Our target is enterobactin synthase component D, a bacterial enzyme that helps make the iron-scavenging molecule enterobactin. The site we are looking at is built mostly from helices and loops, and it mixes hydrophobic side chains with charged and polar ones.

Here is the target sequence: MAEEESAIATAVESRRREFSIGRACARAALSKLGFPPCAIPSGPHREPVWPPGVVGSITHSAEFYAAAVAQHGDYAALGIDAEADEELPSGVLELVSVDEERYWLANAPGDVNWDRLLFSAKESSFKAWFPLTREWLGFEDAMVTIMPDDGTFCARILHTHVPVDDDARELRGRFVIANGLILTAVFVTRPQGASSSVA

The binder is a nanobody, and we start from this sequence: QVQLQESGGGLVQPGGSLRLSCAASGFTFSLYYMYWVRQAPEKGLEWVSTINVDGSLTNYADSVKGRFTVSRDNAKNTLYLQMNSLKPEDAAQYYCAKLNGGDMVRLKLYRGQGTQVTVSS

Computed backbone of the complex, before any changes:
Amino acid sequence: MAEEESAIATAVESRRREFSIGRACARAALSKLGFPPCAIPSGPHREPVWPPGVVGSITHSAEFYAAAVAQHGDYAALGIDAEADEELPSGVLELVSVDEERYWLANAPGDVNWDRLLFSAKESSFKAWFPLTREWLGFEDAMVTIMPDDGTFCARILHTHVPVDDDARELRGRFVIANGLILTAVFVTRPQGASSSVA
Amino acid sequence: QVQLQESGGGLVQPGGSLRLSCAASGFTFSLYYMYWVRQAPEKGLEWVSTINVDGSLTNYADSVKGRFTVSRDNAKNTLYLQMNSLKPEDAAQYYCAKLNGGDMVRLKLYRGQGTQVTVSS
């Protein structure tokens, strides 16, 4: 779409391809909701800018591309993330985790790349948080608790400049580990008493 | 392209102080968390400190808490590390770092060439 060209005007060719495929996935998802083809420009933090009444998220890892969309009436925000099912690079875990998370990882069950999953859970949480608050969080601003038996996690926002209720600081998500990938998704339901947002 | 250039290292006596600087370019500095990491000979990277986008939140490794202070000047695209009460175990190559991740961006740690801190009497 011509309206998207400014987002990729100076990008190297591989980056231009990745951007174009991701936007195509997003338009396919929108078509399933009954929306006509439309531009999805980039915002200041490279986030997708969705049509009015839509929430969504786009991700890719290697050659895997995915998009999720919903009507704002169903969800206040969505975040998805795809990662290769492998350990984080050396030295990165400490940059993306807090002490409680590292303690849990040291005692975590099974031979699973929980460190990469923790990273992915934070990415999907931040993608859901940003549209609601316009606040881009760092990794130490959230603490993720993983429930392996349920395939779920909770991300608690520890530090934010946005005045939110304590309950709004907890984001809930799901994960799947399959086919060499880790996939995470965060869904934010409409807050109770947010009927003014339907006007 | 991301460019990070550390400076301010040197030789200092135990108990002394140094102030490291990191000049950043090639990205919108004020939108990113910044990190200090260090590496002693034949050891892996060790996280030292984290600072959020406006400097309102900072965090430190237990080994440096109370002695090191991270700060940033977004108008000058510069990250700082004030190191006080230096100990021999603080001797290392110090790097400032930026972590990329999220939508359409592969996870990658960017760091500079580093600056050497040596603590000896």
């Amino acid at each position: 779409m011509a309206e998207e060209e400014s987002a990729i005007a100076t990008a190297v060719e591989s980056r231009r391809r990745e951007f174009s495929i991701g936007r195509a996935c997003a338009r396919a998802a929108l078509s399933k909701l009954g929306f006509p083809p439309c531009a999805i420009p980039s915002g200041p933090h490279r986030e997708p800018v969705w049509p009015p009444g839509v929430v969504g998220s786009i991700t890719h890892s290697a050659e895997f591309y995915a998009a999720a969309v919903a009507q704002h009436g169903d969800y206040a925000a969505l975040g998805i993330d795809a990662e290769a099912d492998e350990e984080l690079p050396s030295g990165v875990l400490e940059l993306v985790s807090v002490d409680e998370e590292r303690y849990w990882l040291a005692n975590a069950p099974g031979d699973v790349n929980w460190d990469r999953l923790l990273f992915s859970a934070k990415e999907s949480s931040f993608k859901a948080w940003f549209p609601l608050t316009r606040e881009w969080l760092g990794f130490e601003d959230a603490m993720v608790t993983i429930m392996p038996d349920d395939g779920t996690f909770c991300a608690r926002i520890l530090h934010t400049h946005v005045p939110v209720d304590d309950d709004a600081r907890e984001l809930r998500g799901r994960f799947v580990i399959a086919n060499g990938l880790i996939l995470t998704a965060v869904f934010v339901t409409r807050p109770q008493g947010a009927s003014s947002s339907v006007a | 392209q991301v460019q990070l250039q550390e400076s301010g290292g040197g030789l200092v006596q135990p108990g002394g102080s140094l102030r490291l600087s990191c000049a950043a370019s090639g990205f919108t500095f004020s939108l990113y968390y910044m990190y200090w990491v260090r590496q002693a000979p034949e050891k892996g990277l060790e996280w030292v400190s984290t600072i959020n986008v406006d400097g309102s939140l900072t965090n430190y490794a237990d080994s440096v808490k109370g002695r090191f202070t991270v700060s940033r000047d977004n108008a000058k695209n510069t990250l700082y590390l004030q190191m006080n009460s230096l100990k021999p175990e603080d001797a290392a190559q110090y790097y400032c770092a930026k972590l990329n991740g999220g939508d359409m961006v592969r996870l990658k740690l960017y760091r500079g060439q580093g600056t050497q801190v040596t603590v000896s009497s």

Residues are numbered sequentially along each chain, without an antibody numbering scheme. Every structure and effect here is a computer prediction, and none is confirmed by experiment. Each variant is compared with the template, the best design so far.

We begin with Met104 to Leu, in the binder's CDR3, and predicted affinity decreases. The methionine rests against the target's Glu18 and Phe19, while the leucine variant cannot be placed with confidence. A shorter, branched side chain may fit that surface less easily, and we keep the starting template.

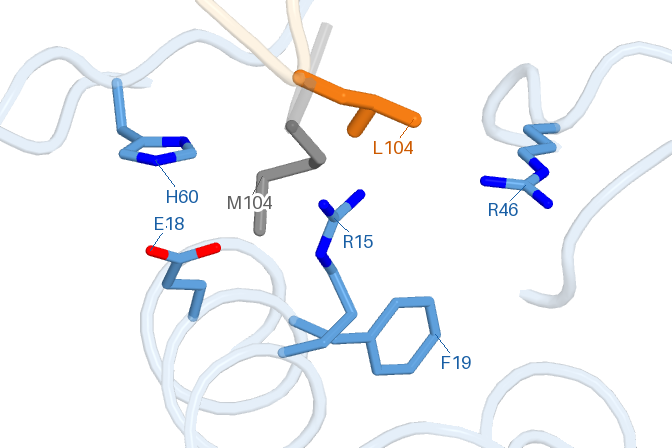
Met104 to Leu is overlaid on the template's pose, with the old side chain gray, the new one orange, and target residues, including Glu18 and Phe19, blue. The close-ups each come from a single predicted structure, whose polar contacts are dashed; the description keeps to bonds found in a majority of the models.

Next we pair Asn59 to Tyr in CDR2 with Leu99 to Asp in CDR3. This variant is expected to be a weaker binder. In the template, Asn59 only grazes the target's Glu140, and Leu99 lies against the target's Phe139. The new complex is uncertain. A charge beside that aromatic ring is plausibly costly, but either mutation could be responsible.

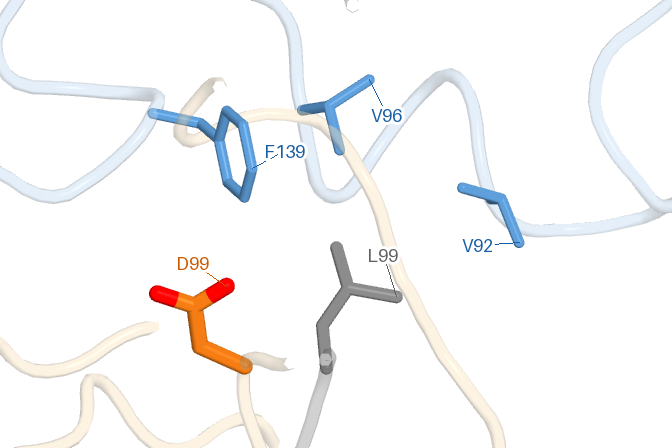
Leu99 to Asp is overlaid on the template's pose, near target Val92, Val96 and Phe139.

What about Leu99 to Phe on its own? The predicted effect is negative. The leucine's contact with target Phe139 gives way to no reliable arrangement. Phenylalanine is hydrophobic too, so size or shape probably matters here as well.

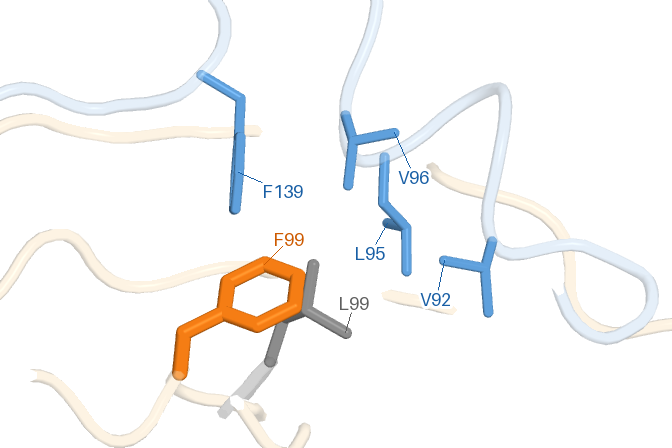
Leu99 to Phe is shown with target Val92, Leu95, Val96 and Phe139.

With Asn59 to Phe and, in CDR3, Asp103 to Lys, predicted affinity decreases. Asn59 has only its faint contact with target Glu140 to lose, and Asp103 has no consistent partner. The variant's position is unresolved, so the contacts do not explain this result.

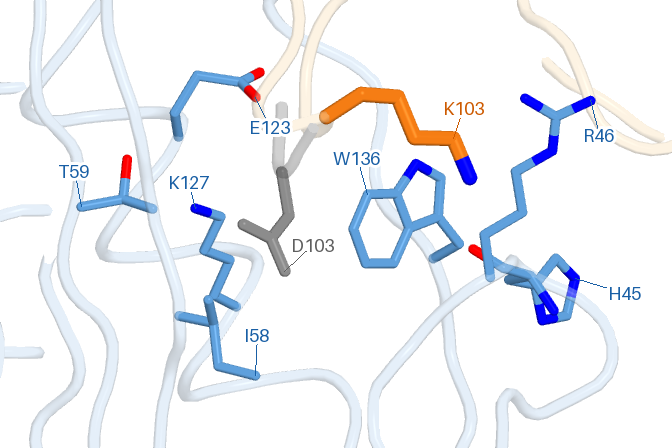
Asp103 to Lys is overlaid on the template's pose, among target residues including Thr59, Glu123 and Lys127.

Now take Tyr33 to Leu in CDR1 together with Asp103 to Leu. Predicted affinity is about unchanged. The tyrosine touches target Leu137, Gly138 and Asp141, hydrogen bonding to Asp141 and the Gly138 backbone. In the variant the binder shifts, with Leu33 against target Trp136 and Leu103 against target Glu18 and His60. Other contacts come and go, the trades appear to cancel, and the template stays.

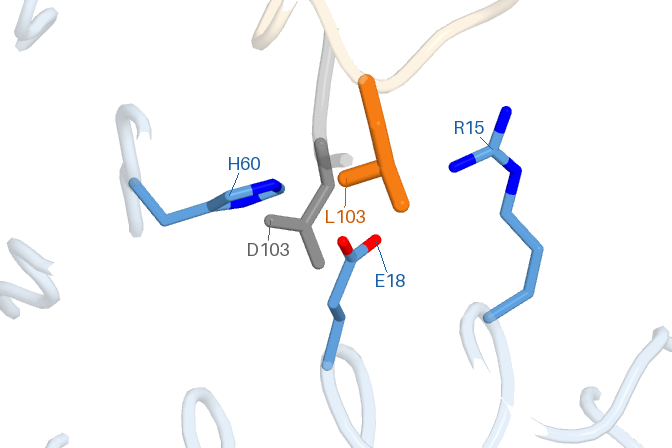
Asp103 to Leu is shown near target Arg15, Glu18 and His60, with the old binder overlaid on the new pose.

For Ser56 to His, in CDR2, the predicted effect is neutral. The serine just brushes target His161, and the histidine finds no lasting contact, although the binder moves. This position seems to contribute little, and we keep serine.

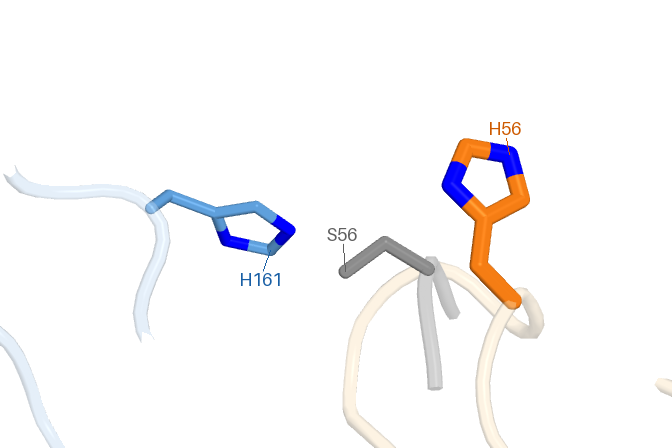
Ser56 to His is shown with target His161.

We turn to Leu57 to Ile in CDR2, combined with Met104 to Gly, and predicted affinity increases. Residue 57 moves from target His159 to His161. Residue 104 gives up target Glu18 and Phe19, and its backbone hydrogen bonds to target His60. As the nanobody resettles, its Leu45 and Leu109 reach target Gly91, and its Trp47 exchanges target Leu95 for Glu140. Its Leu31 leaves target His45, and its Tyr33 loses the bond to target Asp141. Glycine may let CDR3 approach more closely, but we cannot separate the two mutations. Both enter the template.

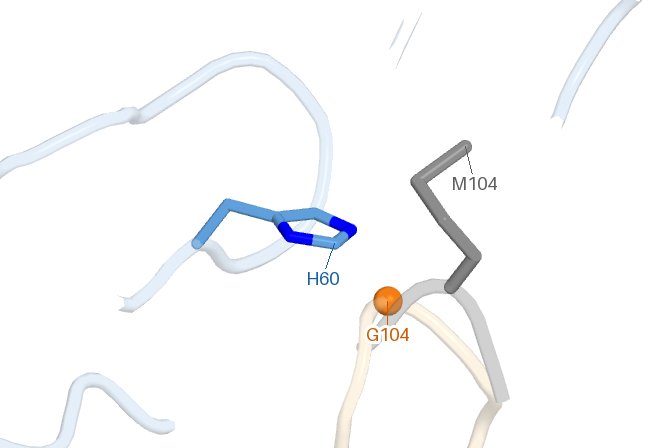
Met104 to Gly is shown beside target His60, with the old binder overlaid on the new pose.

On this template, Tyr35 to Ala in CDR1 with Gly104 to Arg is expected to give a much weaker binder. Tyr35 normally covers target Leu95, and Gly104 bonds to target His60. No dependable complex emerges for the variant. Alanine removes a broad packing surface, and arginine may crowd the backbone contact, so either could contribute.

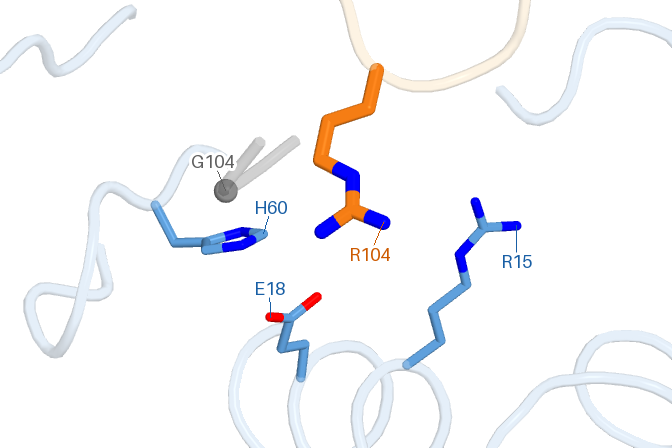
Gly104 to Arg is overlaid on the template's pose, near target Arg15, Glu18 and His60.

When we combine Tyr33 to Trp with Leu99 to Asp, the predicted effect is strongly negative. In the template, Tyr33 lies along the target loop from Trp136 to Gly138 and hydrogen bonds to its backbone, while Leu99 meets target Val92 and Phe139. The variant's placement is uncertain. Both variants carrying Asp99 fare poorly, which suggests this hydrophobic patch resists a charge, though the larger ring at 33 may also hurt.

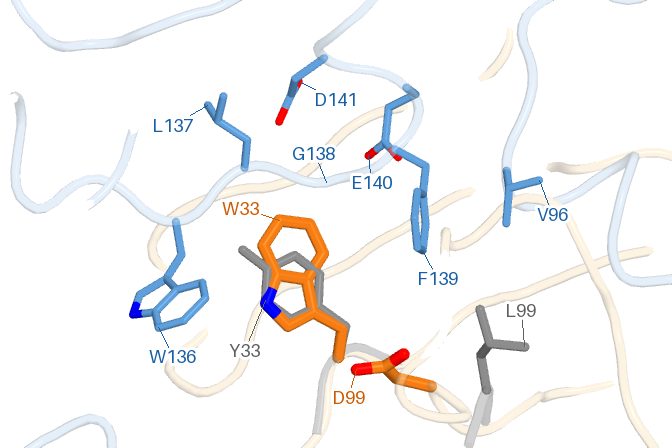
Tyr33 to Trp and Leu99 to Asp are overlaid on the template's pose, near target Val96 and Trp136 through Asp141.

Consider Tyr35 to His with Asp103 to Asn. Predicted affinity decreases. Beforehand, Tyr35 touches target Leu95 and the Asp103 backbone bonds to target His60; afterwards, we have no trustworthy structure. Asparagine could make the same backbone bond, so the smaller, more polar ring at 35 is a reasonable suspect, although it is not tested alone.

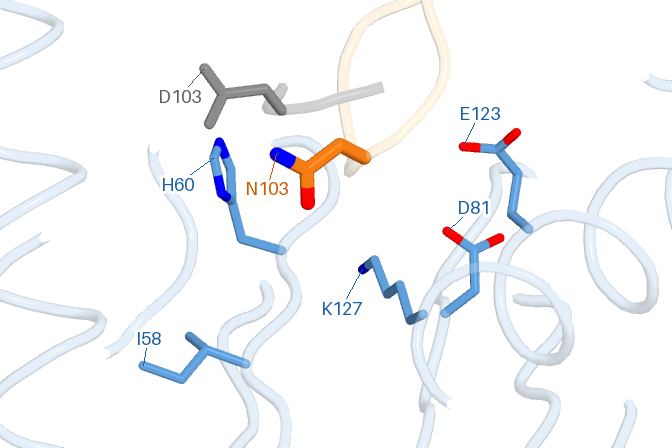
Asp103 to Asn is overlaid on the template's pose, among target residues including His60, Asp81 and Lys127.

Now Ile57 to Lys, alone, is expected to give a stronger binder. Where isoleucine simply leans on target His161, lysine forms a salt bridge with target Asp141 and a hydrogen bond to the backbone of target Trp136. A long side chain with a positive tip seems well matched to this acidic edge. Lys57 joins the template.

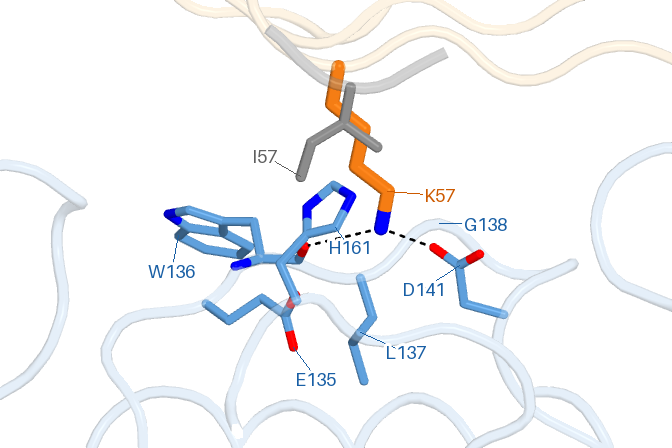
Ile57 to Lys is shown with target residues including Trp136, Asp141 and His161.

With Tyr33 to Val, predicted affinity increases greatly. In the current template the tyrosine only skims target Trp136 and Leu137. Valine packs against Trp136, and the binder's Asn52 and Lys57 now do so too. Meanwhile, the binder's Asp103 loses a hydrogen bond to target Thr59 but escapes the like charge of target Asp81. The compact valine probably lets its neighbours close around the tryptophan. Leucine also reached Trp136 earlier without a gain, but in another template and with a second mutation. We carry Val33 forward.

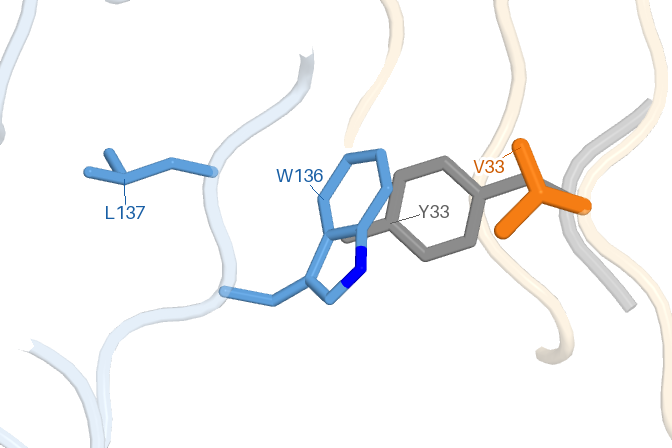
Tyr33 to Val is shown with target Trp136 and Leu137.

Next comes Lys57 to Asp, and the predicted effect is negative. Aspartate still touches target Trp136, but the backbone hydrogen bond and the salt bridge to target Asp141 disappear. That supports a role for the lysine's charged tip, and Lys57 stays.

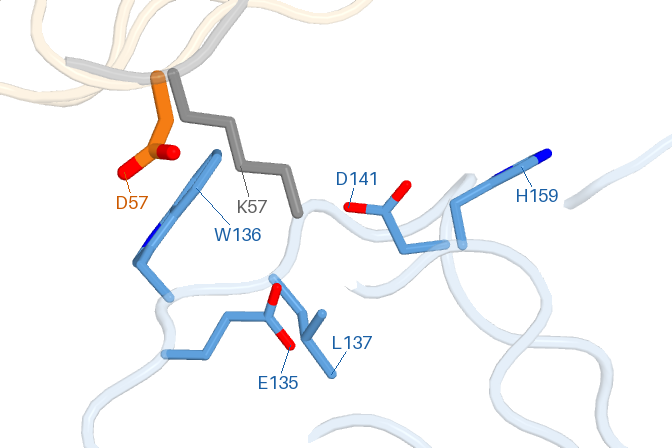
Lys57 to Asp is shown with target residues including Glu135, Trp136 and Asp141.

What about Thr50 to Arg, in CDR2? Predicted affinity decreases sharply. Threonine makes only glancing contact with target Trp136 and Glu140, whereas arginine packs against Glu140 and forms a salt bridge with it. However, the binder's Lys57 loses its packing on Trp136, and its Asp103 returns to target Thr59 and the nearby negative Asp81. The bulky arginine apparently disturbs more than its salt bridge repays, so we retain threonine.

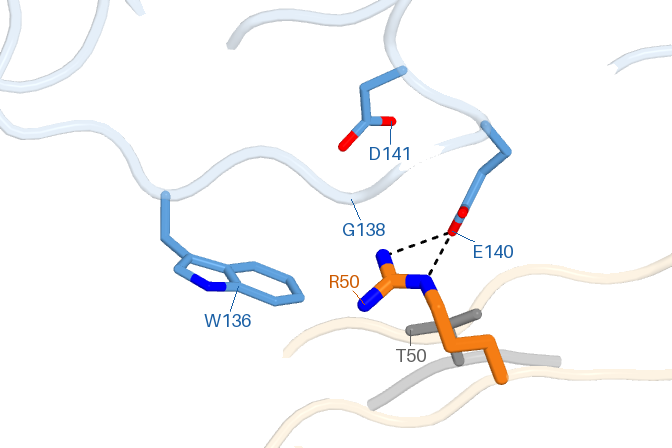
Thr50 to Arg is shown with target Trp136, Gly138, Glu140 and Asp141.

Changing Leu107 to Met in CDR3 leaves predicted affinity much the same. Leucine contacts target Pro89 and Phe119, and methionine adds target Leu88, Val92 and Arg116. But the binder's Leu99 loses target Phe139, which may offset the wider reach. The template keeps leucine.

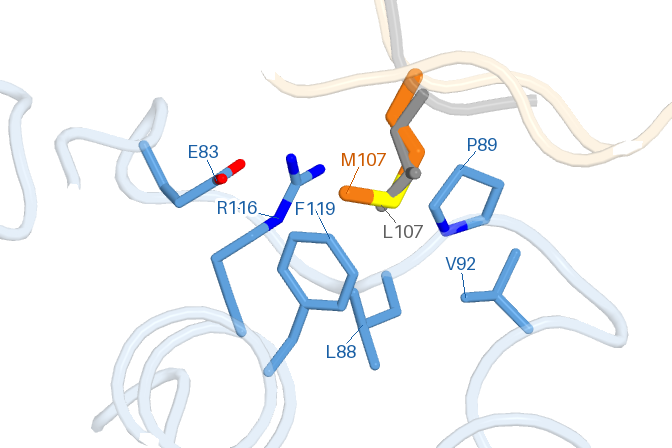
Leu107 to Met is shown with target residues including Leu88, Pro89, Val92, Arg116 and Phe119.

The best design overall therefore differs from the start by Tyr33 to Val, Leu57 to Lys and Met104 to Gly. It is expected to be a much stronger binder, and its interface is modelled with confidence.

Here is its sequence: QVQLQESGGGLVQPGGSLRLSCAASGFTFSLYVMYWVRQAPEKGLEWVSTINVDGSKTNYADSVKGRFTVSRDNAKNTLYLQMNSLKPEDAAQYYCAKLNGGDGVRLKLYRGQGTQVTVSS

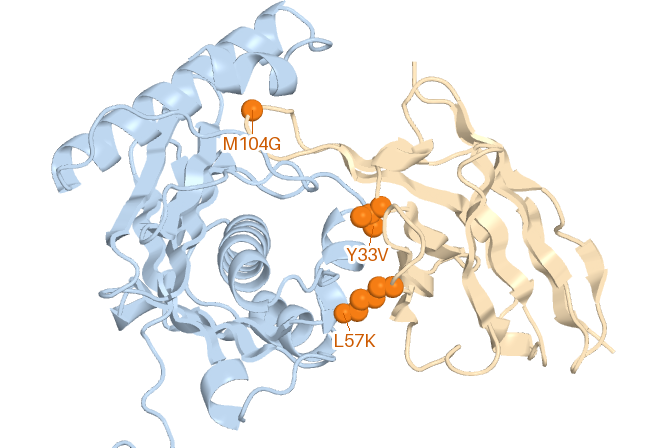
The whole final complex is shown with the target pale blue, the binder pale orange, and the side chains that differ from the start as orange spheres.

So what does this target want from a binder? Around target Trp136, the predictions favor a compact hydrophobic valine at binder position 33, supported by Asn52, and a lysine at 57 that also reaches target Asp141. These two choices have the clearest evidence, because each is isolated by a single mutation. Next door, the binder's Trp47 and Asn59 engage target Glu140. At target His60, the favored design bonds through the backbone of binder residues 103 and 104, with glycine at 104, although that glycine is never tested alone.

The predictions also favor keeping the hydrophobic face intact: binder Tyr35, Val37 and Leu109 on target Leu95, binder Leu45 on target Gly91 and Glu94, binder Leu99 on target Val92 and Phe139, and leucine or methionine at 107 on target Pro89 and Phe119.

They disfavor phenylalanine at binder position 99, an acid at 57, leucine at 104 and arginine at 50. Paired mutations add more tentative warnings against an acid at 99, aromatic rings at 59, smaller residues at 35 and arginine at 104. Above all, the predictions favor a new contact when it leaves the neighbouring packing in place.